The target was S-adenosylmethionine decarboxylase proenzyme from the Terrabacteria group.

Target sequence: MKHVMLDCYGSTQTLLDDIRYINKIVNEIPYVLKLTPVAPPSLVPYYYGKVKEDDGISSFVFLEGGHVTIHTFPFRQCYFVDIFSEDFDTEVLKNYLLEKLPFNETISTLEIRDRDINVFNTLPYDPKEDFGPHVMAELSYENRITMENMFDFLEKLVYEIGMTPITRPFVIKSTVNKTHYLSGIILIAQSHIALHYDYDDKLIYFDIFSCSSFDFSMVTNVLLTLGKVTSYEVVARGTKHYSKIKREKDDTEFLASEKWQKNIYDDYL

Starting minibinder sequence: MRRSRAADRNSPVLSALELEGWRLVLREAQGLLLLEVRRAGEPPSRSRGIDVLLVRNIADPAEREVFQRAADRLIREWERRR

Modelled complex:
């Protein structure tokens, strides 16, 4: 199972703020990569937080045994893409996004992980400089996981790490290459928690991407209660989120204006 | 591809030792007590950090045994200095 993390900076503010366009991108990515979506995407515009610079769109689509997530930050002119799935061509993804949701390659980052390799690695990061941590973990879990168990776990975990969800948990079953999966996602403000259980290998793939710092020992303790942790990696995301990309005042006022909202939705009505 | 983020060195070294061909360093970062490990003679860029609570979960029994002993010694040394 492959996990791709793409931090895209120097992007187009008006495209990142366009929910219909982001919906198009999230729908197209699976087909461009020859991956199979399980259900239509879900998108949540988060424009009611205390930090206006972090307003934007959080979205996901389930794949067979995986997911795609996109978190946009129009005022910061950046977005974050995660793809967890069976193998795909990462250059095709990058070239698609460069064309359809342009970004500055020179200042952007790409991280790739093989989620079937046992890794114990926590990269140091500074919460004053970095946007937030991404925890990726794998666990052996011998007991059966029901949809109800996964739903309850995702809700409980959000409260235990001191965060407020912006959705209910989403839970879905799928099959890829004769492997049966139970997959779950919950969105938190401009972040997510994802969990995929392989029923056949009895392996949980867990990740949390958060825009705020949290006590990693709380996550570690929850995972140790859940099952036998066989892999745990912490990666810093958004290393240029606060230090390099600045909003133009005029662009920020345009995006927050009633004109922008009317322009986006008038064609629907 | 662009660059991977280089490791941030803001966290102070709490204690350090060499054991059985490993260089091992205790750090505290983001609520974690980290065991930073590398093979002696490798550059610091080859280091990896391991949550001390997860050392017992390492698959390789030789690494698990060495890192458990090192973590115990490093924590005792750090606490003794406090």
């Amino acid at each position: 199972m492959k996990h791709v993390m793409l931090d895209c900076y120097g992007s187009t503010q008006t495209l990142l703020d366009d929910i219909r366009y982001i919906n198009k991108i999230v729908n197209e990515i699976p087909y461009v990569l020859k991956l199979t979506p399980v259900a239509p995407p879900s998108l949540v515009p988060y424009y009611y937080g205390k930090v206006k610079e972090d307003d934007g769109i959080s979205s996901f689509v389930f794949l067979e045994g995986g997911h795609v997530t996109i978190h946009t930050f129009p005022f910061r002119q950046c977005y974050f893409v995660d793809i967890f799935s069976e193998d795909f061509d990462t250059e095709v993804l990058k070239n698609y996004l460069l064309e359809k949701l342009p970004f500055n390659e020179t200042i952007s980052t790409l991280e790739i992980r093989d989620r079937d390799i046992n890794v114990f690695n926590t990269l140091p990061y500074d919460p004053k400089e970095d946007f937030g941590p991404h925890v990726m973990a794998e666990l052996s879990y011998e007991n059966r996981i029901t949809m109800e168990n996964m739903f309850d776990f995702l809700e409980k975990l959000v409260y235990e790490i001191g965060m407020t969800p912006i959705t209910r948990p989403f839970v879905i079953k799928s099959t890829v290459n004769k492997t049966h999966y139970l997959s779950g996602i919950i969105l938190i403000a401009q972040s997510h928690i994802a969990l995929h259980y392989d029923y056949d290998d009895k392996l949980i793939y867990f990740d949390i991407f958060s825009c705020s710092s949290f006590d990693f020992s709380m996550v570690t303790n929850v995972l140790l209660t859940l099952g036998k942790v066989t892999s745990y990696e912490v990666v810093a995301r958004g290393t240029k989120h606060y230090s390099k990309i600045k909003r133009e005042k005029d662009d920020t006022e345009f995006l927050a204006s009633e004109k922008w909202q009317k322009n986006i939705y008038d064609d629907y009505l | 591809m662009r660059r991977s983020r280089a490791a941030d060195r803001n966290s102070p070294v709490l204690s350090a030792l060499e054991l059985e061909g490993w260089r091992l360093v205790l750090r505290e970062a983001q609520g974690l007590l980290l065991l930073e490990v590398r093979r002696a003679g490798e550059p610091p860029s080859r280091s990896r950090g391991i949550d001390v609570l997860l050392v017992r979960n390492i698959a390789d029994p030789a690494e698990r045994e060495v890192f458990q002993r090192a973590a115990d010694r490093l924590i005792r040394e750090w606490e003794r200095r406090r």

All structures and binding effects described here were predicted by computation, and none was measured in a laboratory.

The first variant combined R2F, in the binder's N-terminal loop, with G49N, in its fourth strand. Neither original residue had assignable contacts, because the starting design could not be placed reliably on the target. The variant was predicted to bind more tightly and became the current lead. F2 nestled among target residues L6, K94, F103, E105, S108, T109 and L110, while the backbone of N49 hydrogen-bonded to target N121 and to the backbone of T122. An aromatic anchor and a short strand pairing plausibly fixed the binder in place, though their contributions could not be separated.

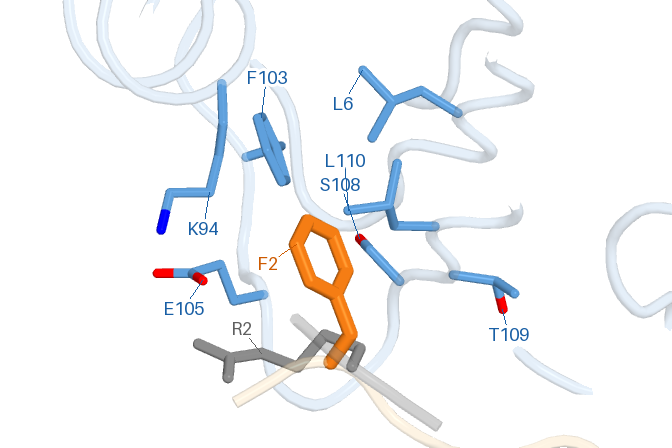
R2F beside target L6, K94, F103 and L110, with the old side chain in gray, the new one in orange and target residues in blue. The close-ups each come from a single predicted structure, whose polar contacts are dashed; some don't hold up in repeat predictions, and the text doesn't count them.

F2R was next tried with S15A and A29R, in the first and second strands. F2 occupied the target site around L6 and F103, S15 had no lasting contact, and A29 grazed target P124. The modelled interaction got weaker, and the mutations were dropped. R2 and A15 found no steady partners, and R29 only brushed target T122 and P124. The binder shifted, bringing A59 against target N118 but breaking the contacts of R3 with target I107 and S108 and of R5 with target A236. Removing the aromatic ring probably loosened the whole loop.

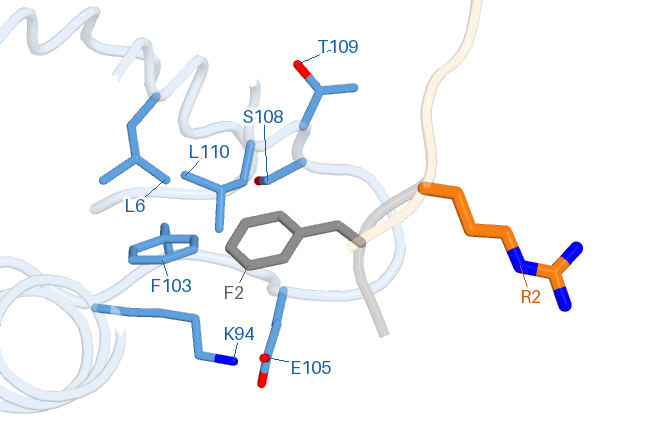
F2R with target L6, K94, F103 and L110.

N49L alone changed the binder residue whose backbone bonded to target N121 and T122. It was expected to hurt, so asparagine stayed. Leucine preserved those hydrogen bonds and even added packing against target P124, which left the decline unexplained by the contacts. A polar side chain may simply have suited the edge of a backbone pairing better.

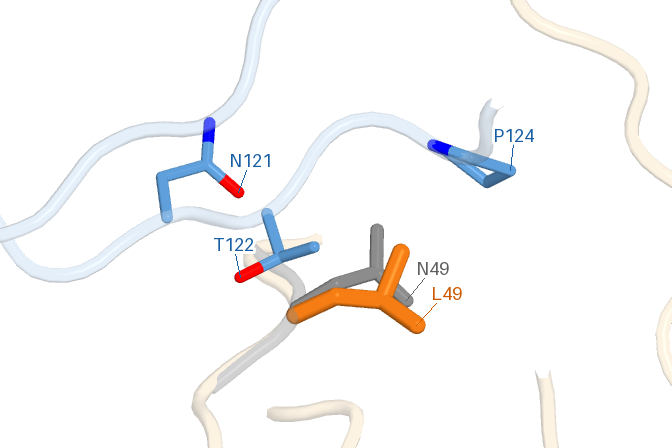
N49L with target N121, T122 and P124.

Another variant carried L32E in the third strand, R48L in the fourth and R56F in the first helix. In the current lead, L32 rested on target F216 and S217, R48 lay against target N121, and R56 skimmed target L224. The modelled interface deteriorated sharply, and the variant was discarded. With no dependable binding arrangement, new contacts could not be read. Putting a carboxylate against target F216 was a likely cost, since burying a charge strips away its water, but either accompanying mutation could have contributed.

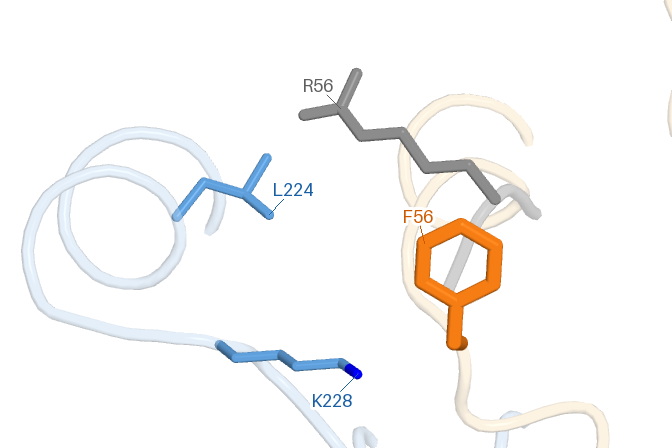
R56F near target L224 and K228, with the variant laid onto the current lead's pose.

R23H, R48K and L53A were introduced together. R23, in the second strand, had no regular target partner, whereas R48 met target N121 and L53, in the first helix, leaned on target T220. The modelled interaction got stronger, and all three mutations were carried forward. K48 still lay against target N121, while neither H23 nor A53 engaged the target steadily. No added contact accounted for the gain, which may have come from how the binder's own fold settled.

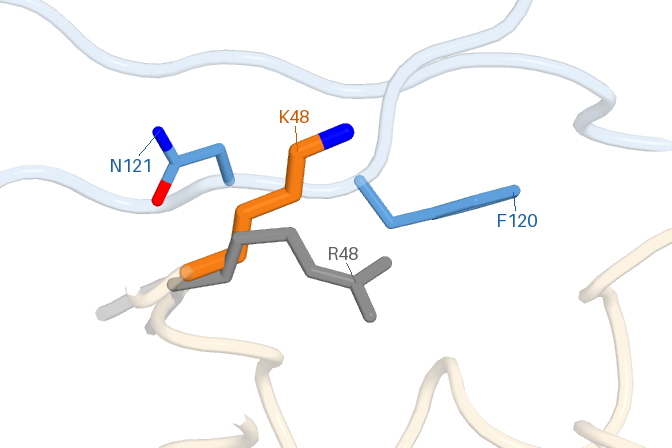
R48K with target F120 and N121.

The loop mutations R3F and I58S followed. R3 touched target I107 and paired its backbone with that of S108, although it sat near the like charges of target K240 and K244. I58 rested against target F120. This variant was predicted to bind far more weakly and was set aside. It could no longer be positioned with confidence. Any relief of charge repulsion was apparently outweighed, perhaps because serine covered the target's F120 ring poorly or because phenylalanine disturbed the N-terminal loop.

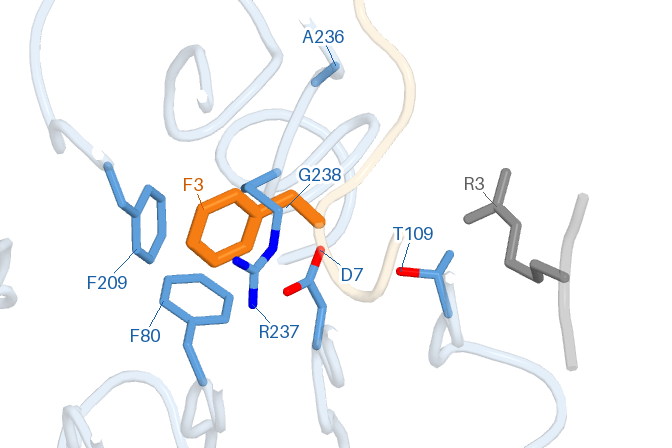
R3F near target F80, T109, F209 and A236, with the variant superimposed on the current lead's pose.

F2R was then paired with N57R. F2 filled the target site around L6, F103 and L110, while N57, in the first helix, contacted target F120 and V229 and hydrogen-bonded to the V229 backbone. The pair was expected to hurt severely, leaving the current lead in place. No reliable complex emerged. The earlier variant containing F2R had at least kept a pose, so disturbing a second contact region may have compounded the damage, though the variants also differed elsewhere.

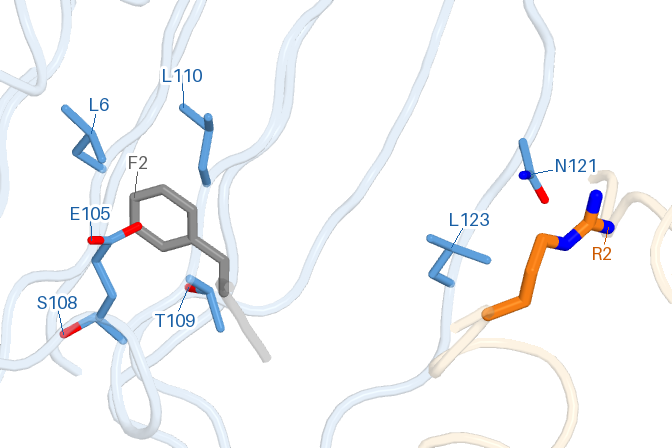
F2R near target L6, E105, S108 and L110, with the variant laid onto the current lead's pose.

E20D and N49L made up the next variant. E20 lay in a binder loop with no persistent target contact, and N49 still bonded through its backbone to target N121 and T122. The modelled interface deteriorated, and neither mutation was kept. D20 remained unengaged, L49 again held the backbone bonds and reached target P124, and binder R5 lost its packing against target A236. This repeat supported a preference for asparagine over leucine, despite leucine's extra contact.

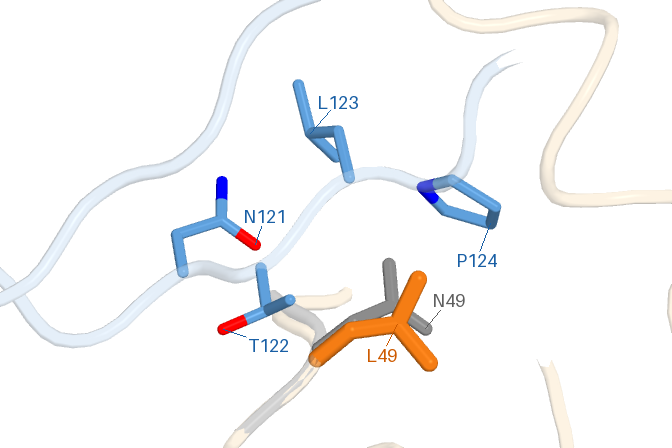
N49L with target N121, T122, L123 and P124.

F2M and N57V put uncharged, nonpolar replacements at the binder positions that met the target's L6 and F103 site and its F120 and V229 surface, respectively. The modelled interaction became much weaker, and the variant was rejected. Its placement was too uncertain to assign contacts. Hydrophobic character alone seemed insufficient: methionine lacks phenylalanine's rigid, flat ring, and valine has no side-chain hydrogen bonding and is a poor fit for helices. Either change could have been responsible.

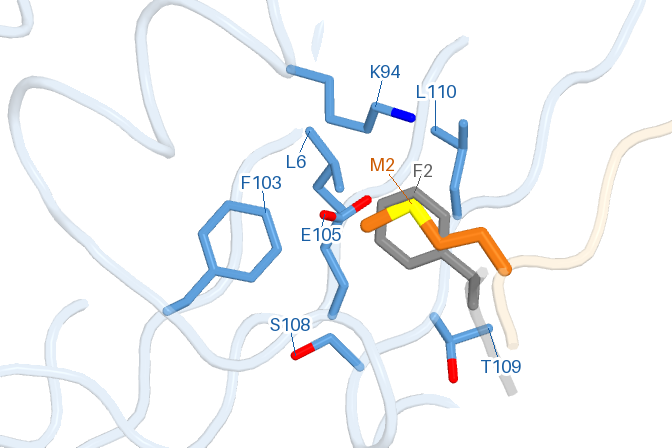
F2M with target L6, K94, F103 and L110.

D51P altered a residue of the binder's fourth strand that made only glancing contact with target T122 and T220. The modelled interface improved, making this variant the current lead. P51 packed against target Y232. Binder L32 gained contact with target T220 as L54 lost it, N49 settled against target T122, and the backbone of N57 bonded to target N118. Proline probably offered the tyrosine a better surface than a charged aspartate did, and its restricted backbone may have helped align the neighboring residues.

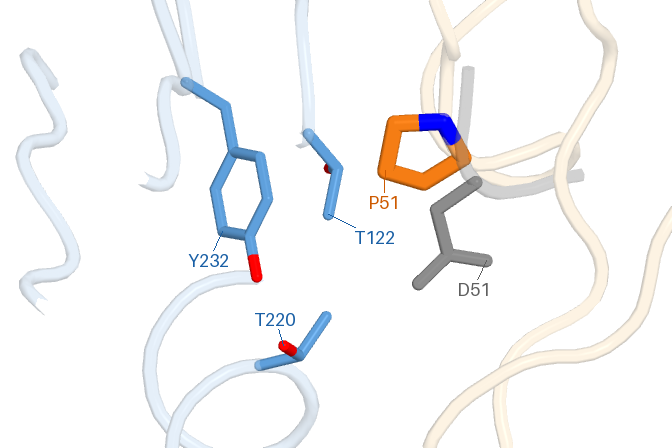
D51P with target T122, T220 and Y232.

I58Q replaced the binder loop isoleucine that lay on target F120. Predicted binding was far weaker, so isoleucine was retained. Glutamine still reached target F120, but the backbone hydrogen bonds from binder N57 and A59 to target N118 disappeared, along with A59's packing there. A branched hydrophobic side chain appeared to hold this loop in register, which also fitted the earlier result with serine.

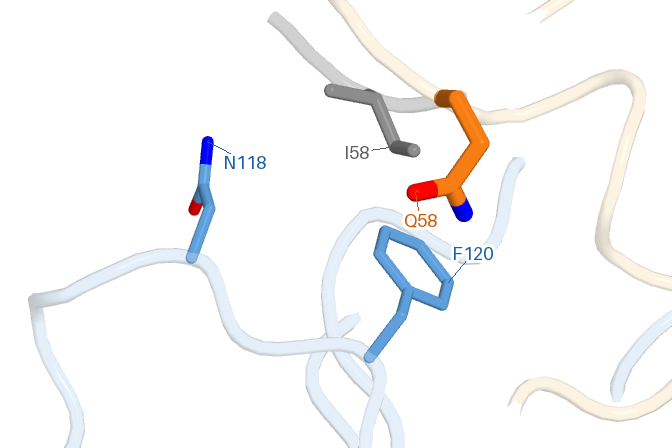
I58Q with target N118 and F120.

K48R restored the original arginine where the binder's lysine lay against target N121. The modelled interaction was essentially unchanged, and the current lead kept lysine. Arginine made the same contact, suggesting that either long, basic side chain would serve. By inference, the earlier gain that included R48K owed more to R23H or L53A.

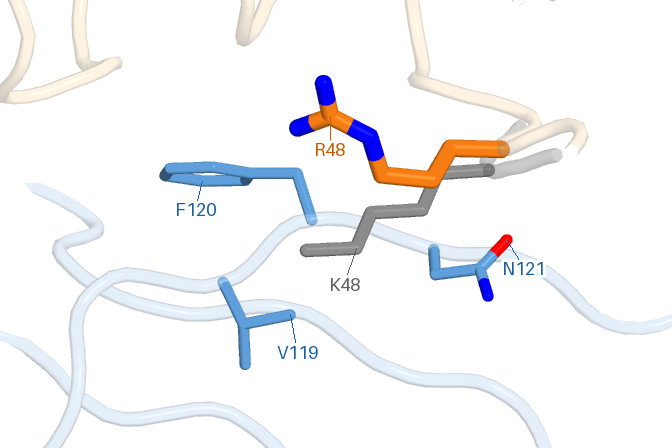
K48R with target V119, F120 and N121.

L54F enlarged a residue in the binder's first helix that sat among target F120, L224, V229 and Y232. It was expected neither to help nor to hurt appreciably, and leucine stayed. F54 kept those partners and added target T220, while binder L34 lost touch with target T122. The patch seemed to have room for a ring, with the gain and loss perhaps cancelling.

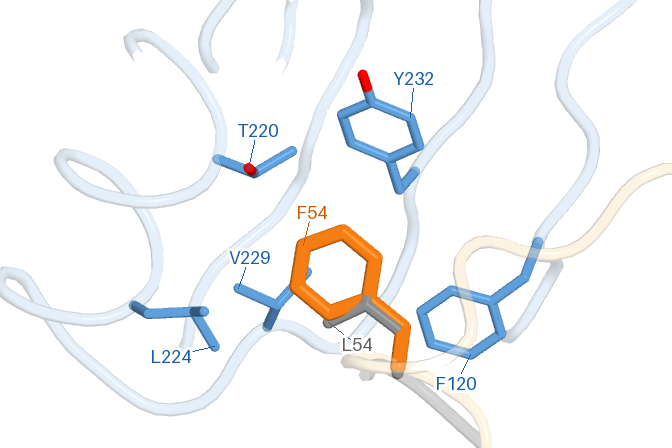
L54F with target F120, T220, L224, V229 and Y232.

V13A and L17A trimmed side chains in a binder loop and the first strand, neither of which consistently touched the target. The variant was predicted to bind more tightly, and both mutations were adopted. The alanines made no steady contacts either, but binder R5 now lay against target L123, and Q30 hydrogen-bonded to target S213. The effect was presumably indirect, through an adjustment of the binder's loops, and could not be assigned to either mutation alone.

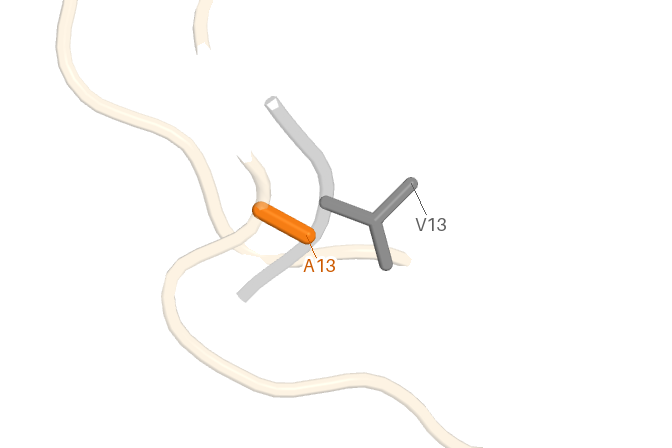
V13A, with no target residue near enough to be drawn.

That variant was the best overall, carrying R2F, V13A, L17A, R23H, R48K, G49N, D51P and L53A. It had a confidently modelled interface and was predicted to bind far more tightly than the starting design.

Final sequence: MFRSRAADRNSPALSAAELEGWHLVLREAQGLLLLEVRRAGEPPSRSKNIPVALVRNIADPAEREVFQRAADRLIREWERRR

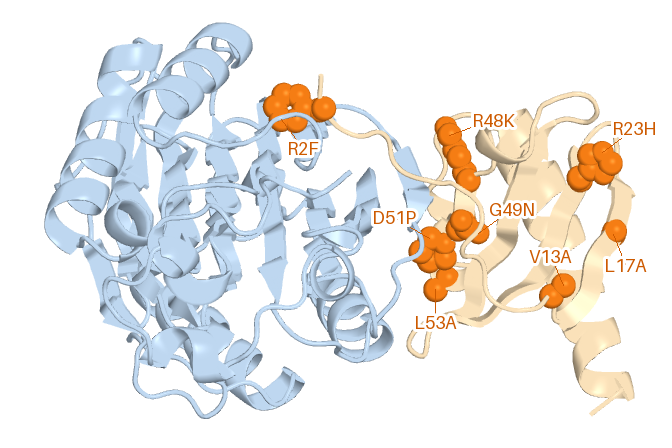
The final complex, with the target in pale blue, the binder in pale orange and side chains that differ from the start as orange spheres.

The predictions favored a binder with hydrophobic anchors supported by backbone hydrogen bonds. Phenylalanine was preferred at position 2, facing target L6, F103 and L110, with neighboring R3 pairing to the backbone of target S108. Along target N121 and T122, the favored residues were asparagine at binder position 49 and either lysine or arginine at 48. The target surface formed by F120, L224, V229 and Y232 was best served by proline at 51, leucine or phenylalanine at 54, asparagine at 57 and isoleucine at 58. Binder Q30 and L32 covered target F216, and R9 formed salt bridges with target D126, E129 and D130, although Q30 and R9 were never varied.

The predictions argued most directly against glutamine at binder position 58 and leucine at 49. Replacing F2, R3 or N57, or putting an acid at 32, was also disfavored, but only in variants with several mutations. An extra contact did not reliably strengthen the modelled interaction, whereas shortening side chains away from the interface accompanied predicted gains when the anchors and backbone pairings stayed intact.